Designing a Minibinder Against PilZ

A phenylalanine on a strand near the end of the chain marks this site on PilZ, a type IV pilus assembly protein from Nitrobacteraceae. The binder is an 85-residue minibinder. All structures and outcomes here come from computation, and none from measurement.

The target sequence is: MSIAASKRAIALPRFSLPKLRRSKAPAFSRRHSRHACVLIGTMKVIEIGAEFDGALLEVSRGGCTFRQASMFLLDRVNEVVLVHTEFFEIEGRIRAVRPDGYGIQFFGEIEESVVDRIVDEYGFTVADSFLAKRN

The starting binder is: SERILTFSAEDNDDGTLRITATLEVDGESVTVSKDFPKDDDTVFIPPFKNENGTSFAIAYQKDPEKDRPFAFAFTKDGEVLVSKQ

Predicted starting complex, target first:
């Protein structure tokens, strides 16, 4: 039996996930697996020396997504930054600004074992209490 | 199908703050919650969706000594995930 519930979406105006437009930036890069995580760190904008707290929400050998701990994100595309975490410190360039944070391309690569440790310690797992309630 | 992630905060009687994420898919709803200290160190990141269609709702303490980050993730396949604690 299917519940033919209304398809009316009740979205909080500013909390609804926006429809994203396709990026026009050329995708010329070496692709590395990207892994979801929640890892506290800092981002320093090199030119001005300003340092911001936040969390990495995605990490790969060649980049990350850094969500600054602020109500809003300034457009910082092309700024050079230093990303610092418990596991690594590396410079990179902001390539995108999205609701989920700054997309940063590293000037180099972190070791695969470092990425694996981050995912192992700060990645995601199945919500046990939720699964028990659903099953 | 349309997916709507909502994120809310409510005061508990004991002075903590309950953060709730609700995912609605085709009239079915699922909620996940965690309680946080009610102080200025708690950060909420507005709900967002990544390029793979996974929706996130995130809260954390600015001081890493206080608590680990907490995040909900809802995949496009309907899995509910939580950040490791």
């Amino acid at each position: 039996m299917s519940i033919a519930a209304s398809k009316r979406a009740i979205a909080l105006p500013r909390f609804s996930l926006p429809k994203l437009r396709r990026s026009k930036a050329p995708a010329f890069s070496r692709r590395h697996s990207r892994h979801a995580c929640v890892l506290i760190g800092t981002m320093k904008v090199i030119e001005i020396g300003a340092e911001f707290d936040g969390a990495l929400l995605e990490v790969s050998r060649g980049g990350c997504t850094f969500r600054q701990a602020s109500m809003f994100l300034l457009d910082r595309v092309n700024e050079v930054v230093l990303v610092h975490t418990e596991f690594f410190e590396i410079e990179g360039r902001i390539r995108a600004v999205r609701p989920d944070g700054y997309g940063i391309q590293f000037f180099g690569e972190i070791e695969e074992s470092v990425v694996d440790r981050i995912v192992d310690e700060y990645g995601f797992t199945v919500a046990d209490s939720f699964l028990a309630k659903r099953n | 199908s349309e997916r709507i992630l909502t994120f809310s905060a409510e005061d508990n009687d004991d002075g903590t703050l309950r953060i709730t994420a609700t995912l609605e898919v085709d009239g079915e709803s699922v909620t996940v919650s965690k309680d946080f200290p009610k102080d200025d160190d708690t950060v909420f990141i507005p709900p967002f969706k990544n390029e793979n269609g996974t929706s996130f709702a995130i809260a954390y303490q600015k001081d890493p000594e206080k608590d680990r980050p907490f995040a909900f993730a809802f995949t496009k396949d309907g899995e509910v995930l939580v950040s490791k604690q």

That phenylalanine is the target's F124, and binder residues F56, A71, A73, L81, S83 and K84 initially gather around it. Each design modifies the current lead, meaning the best binder so far.

The first design makes the replacements N50D, N52D and F74V. Binder N50 grazes target D100, while N52 and F74 have no lasting contact. Is this expected to enhance or reduce affinity?

It is expected to enhance it, and the design becomes the current lead. The binder shifts, with D52 brushing target R21 and D50 resting against target D100. Like charges usually repel, so these contacts do not explain the gain.

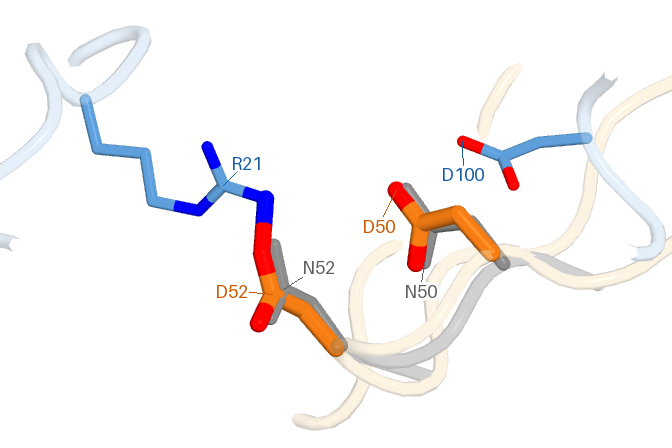
N50D and N52D near target R21 and D100, with old side chains gray, new ones orange and target residues blue. Dashes in these pictures mark polar contacts in a single prediction; some don't hold up in repeat predictions, and the text doesn't count them.

I4T, E10V and D40R replace three binder residues without steady partners on the target. Do they leave predicted binding better or worse than the current lead's?

Better, and all three carry forward. In a shifted pose, V10 meets target K7 and T4 skims target F15 and L17. Binder K62 and K66 gain salt bridges to target D53 and E121, respectively, which may outweigh contacts lost by binder Y60 and R68.

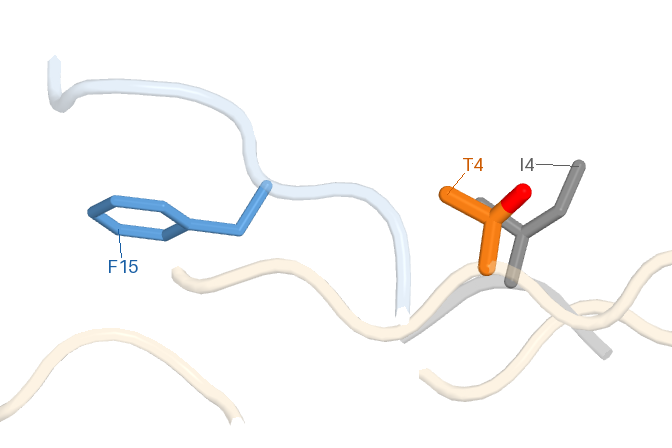
I4T beside target F15.

Suppose P47G and L81V are present, where P47 lies against target F15 and L81 against target F124 and V126. Is the binder predicted to become poorer?

Yes, far poorer, and no reliable pose emerges. Glycine may make the loop too flexible, or valine may fall short of the hydrophobic surface that leucine reaches.

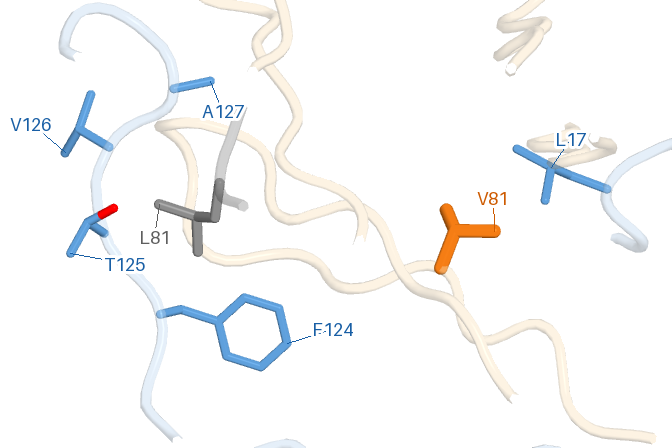
L81V with target F124, T125 and V126.

Binder F48 nestles among target L57, R67, P99 and D100, while D52 grazes target K24 and E2 has no steady partner. Are E2R, F48L and D52E bad news for modelled binding?

Yes, very bad news: the binder cannot be placed with confidence. Leucine may fail to fill the space of the aromatic ring, although the other replacements could contribute.

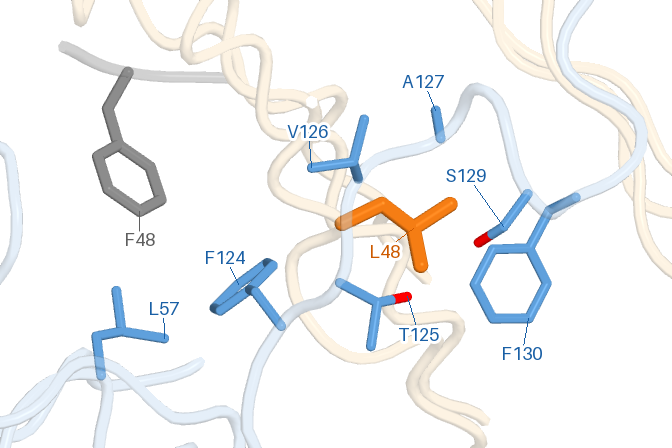
F48L with target residues including L57 and F124.

Next come L5F, A9G and F44W. L5 touches target L17, A9 and F44 touch target L12, and A9 shares a backbone hydrogen bond with target I10. Does the modelled complex tighten or loosen?

Neither appreciably, so the current lead stays. The pose moves and all three positions lose contact, while binder Y60 gains a hydrogen bond to the backbone of target G54. The lost contacts may be dispensable, or compensated.

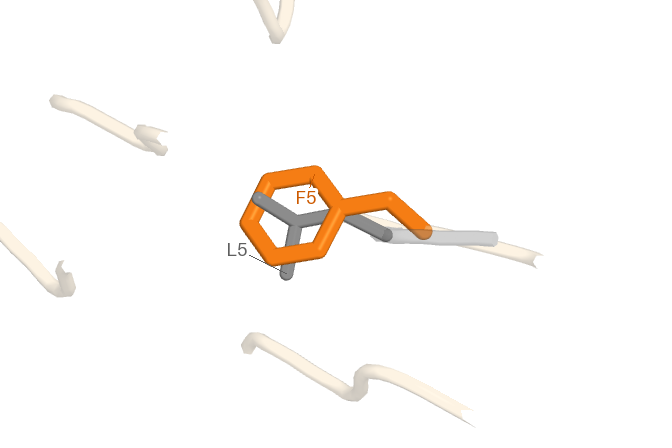
L5F, with no target residue near enough to draw.

T4Y and A9L alter the light contact with target F15 and L17 and the residue beside target I10 and L12. Do they leave predicted affinity intact?

Yes, about intact, and they are not adopted. Y4 leans on target R14, and L9 keeps the backbone bond to target I10, suggesting room for larger side chains here.

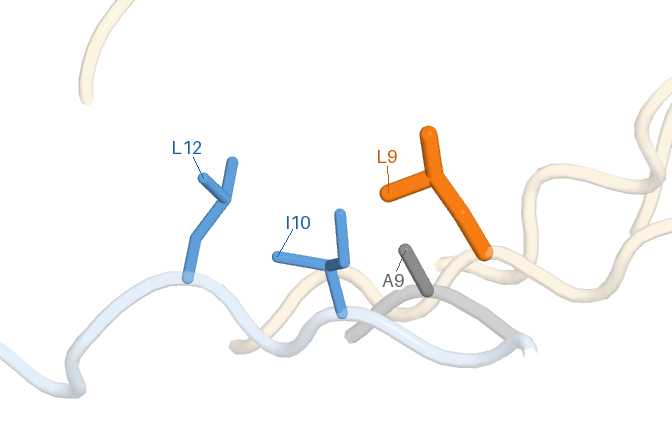
A9L beside target I10 and L12.

A9S changes that same neighbor of target I10, together with A71V, whose alanine sits against target V38 and F124. Is the pair expected to raise or lower affinity?

It is expected to lower it sharply. V71 keeps both partners, but the binder shifts, S9 disengages, and binder F48 and P69 lose target P99 and V38, respectively. Since position 9 tolerates glycine and leucine in other designs, crowding by the branched valine seems the likelier cause.

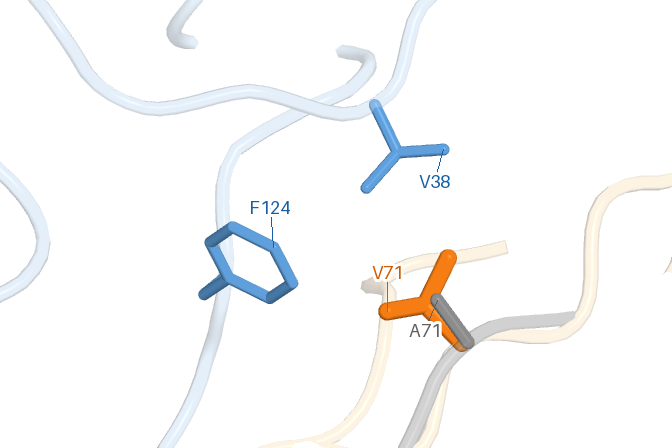
A71V with target V38 and F124.

Consider D13G, I45V and K62P. D13 touches target S6 and bonds to the backbone of target K7, I45 rests on target R67 and A69, and K62 forms a salt bridge with target D53. Is computed binding better or worse?

Far worse, with no dependable pose. Proline cannot supply lysine's charge, and the other replacements shorten contacting side chains, so several losses may add up.

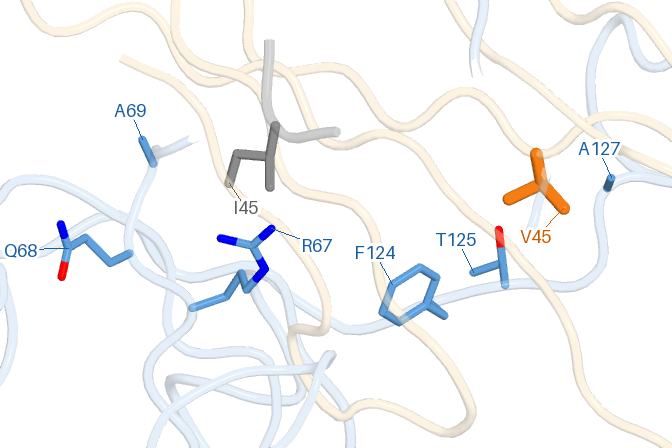
I45V with target R67, Q68 and A69.

Binder S29 just reaches target R134, while A71 and L81 flank target F124. With S29T, A71E and L81H in place, would the model show a poorer binder?

Yes, a much poorer one, whose position is uncertain. A charged glutamate and a polar histidine probably suit the oily patch of target V38, F124 and V126 badly.

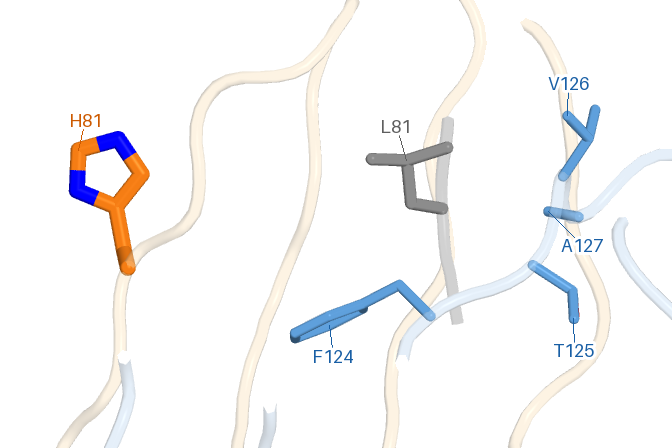
L81H with target F124 and V126.

Another design combines N12E, L81M and K84L. N12 brushes target S6 and K7, L81 covers target F124 and V126, and K84 hydrogen-bonds to the backbone of target V119, D120 and G123. Is this bad news for predicted binding?

Yes, decidedly, and no convincing complex appears. Leucine has no side-chain amine to offer backbone oxygens, and flexible methionine may fit position 81 less snugly despite being hydrophobic.

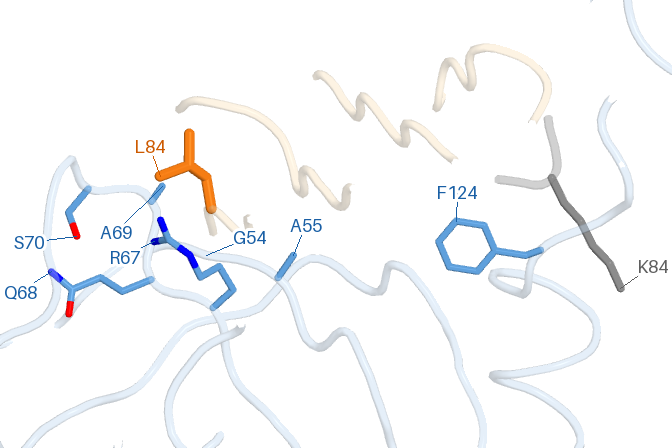
K84L with target residues including R67, A69 and F124.

E2K changes a binder residue with no steady contact, and L81D changes the leucine on target F124 and V126. In the model, do they tighten or loosen the complex?

They loosen it greatly. In the altered pose, D81 only skims target F124, V126 and A127, and binder K84 no longer lies against target T125. Burying a short, charged side chain on a hydrophobic surface is costly, making L81D the main suspect.

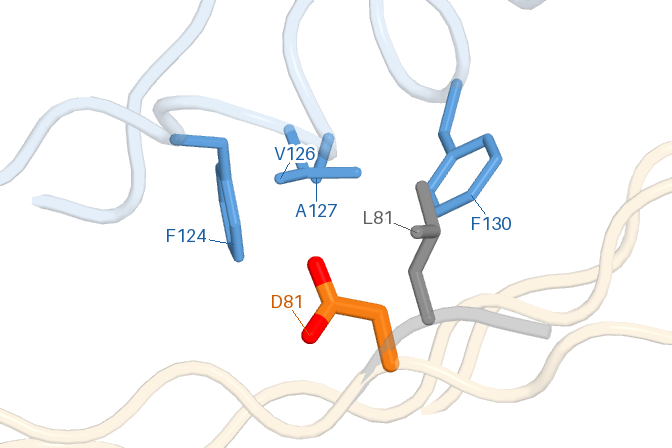
L81D near target F124, V126 and A127.

Binder L17 contacts target I10, E51 contacts target R22, and Y60 contacts target I40 and A69. Does predicted affinity survive L17M, E51Q and Y60F?

No, it drops steeply, leaving no trustworthy pose. All three replacements look conservative, and the contacts do not reveal why they cost so much.

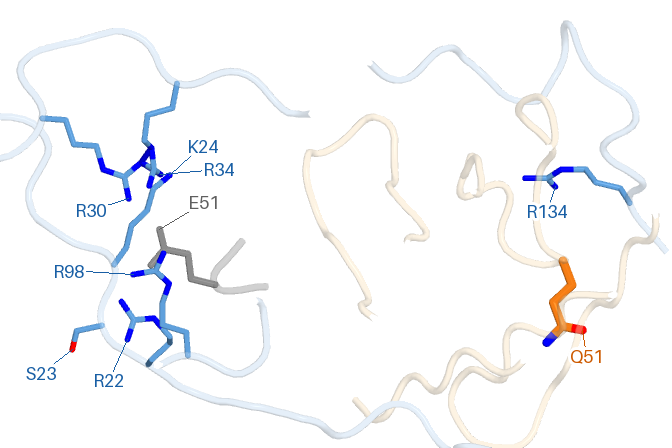
E51Q with target residues including R22, R34 and R98.

Now take E51Y, K66V and D67L. E51 touches target R22, D67 touches target I40, and K66 makes a salt bridge to target E121 and a hydrogen bond to target Y122. Is affinity expected to rise or fall?

It is expected to fall. Y51 finds target R98 as the pose shifts, but V66 and L67 lose contact. Binder R68 takes up target E121 and Y122, perhaps without repaying the cost of making a charged loop greasy.

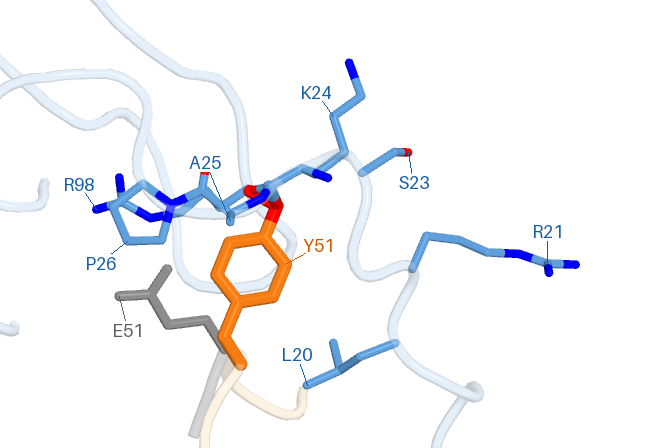
E51Y with target residues including R21, K24 and R98.

A57L replaces a binder alanine with no steady target contact, and D67S replaces the aspartate against target I40. Do they leave modelled binding better or worse than the current lead's?

Better, and both are kept. Neither new residue holds the target, but the binder resettles: D52 gains a salt bridge to target R31, Y60 meets target G54, and R68 bonds to the backbone of target E121. The benefit seems indirect and cannot be assigned to either replacement alone.

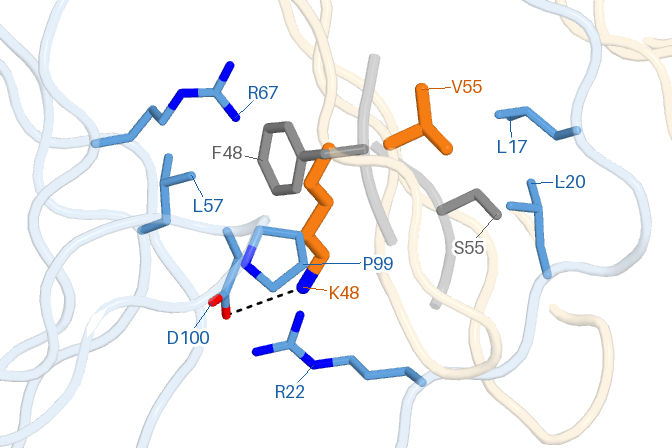
D67S near target I40.

Suppose the binder carries E2D, R68Y and L81S.

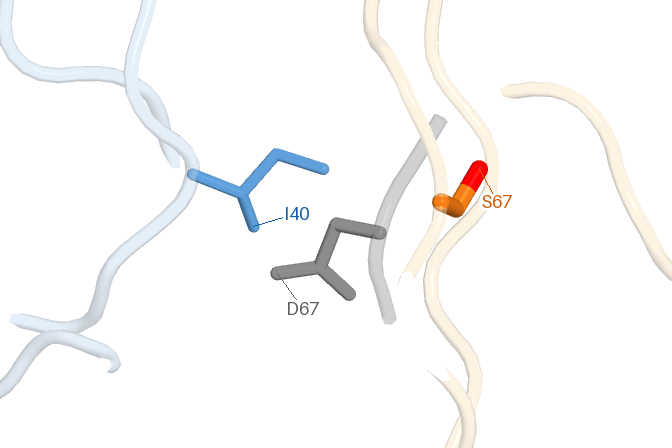

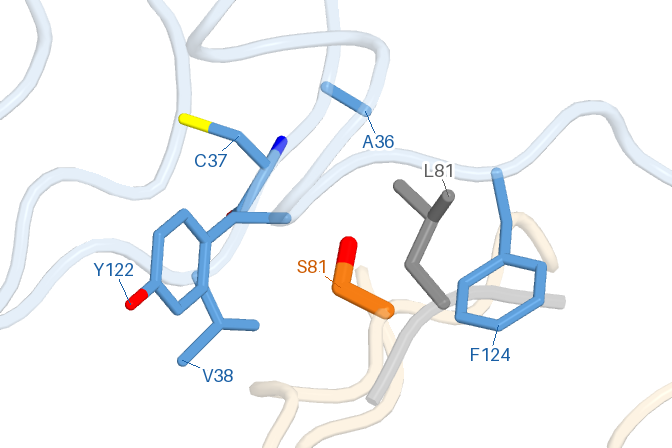

SERTLTFSAVDNDDGTLRITATLEVDGESVTVSKDFPKDRDTVFIPPFKDEDGTSFLIAYQKDPEKSRPFAFAVTKDGEVLVSKQ

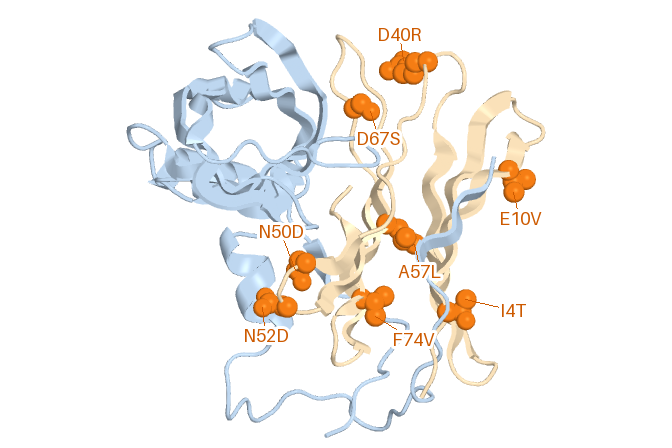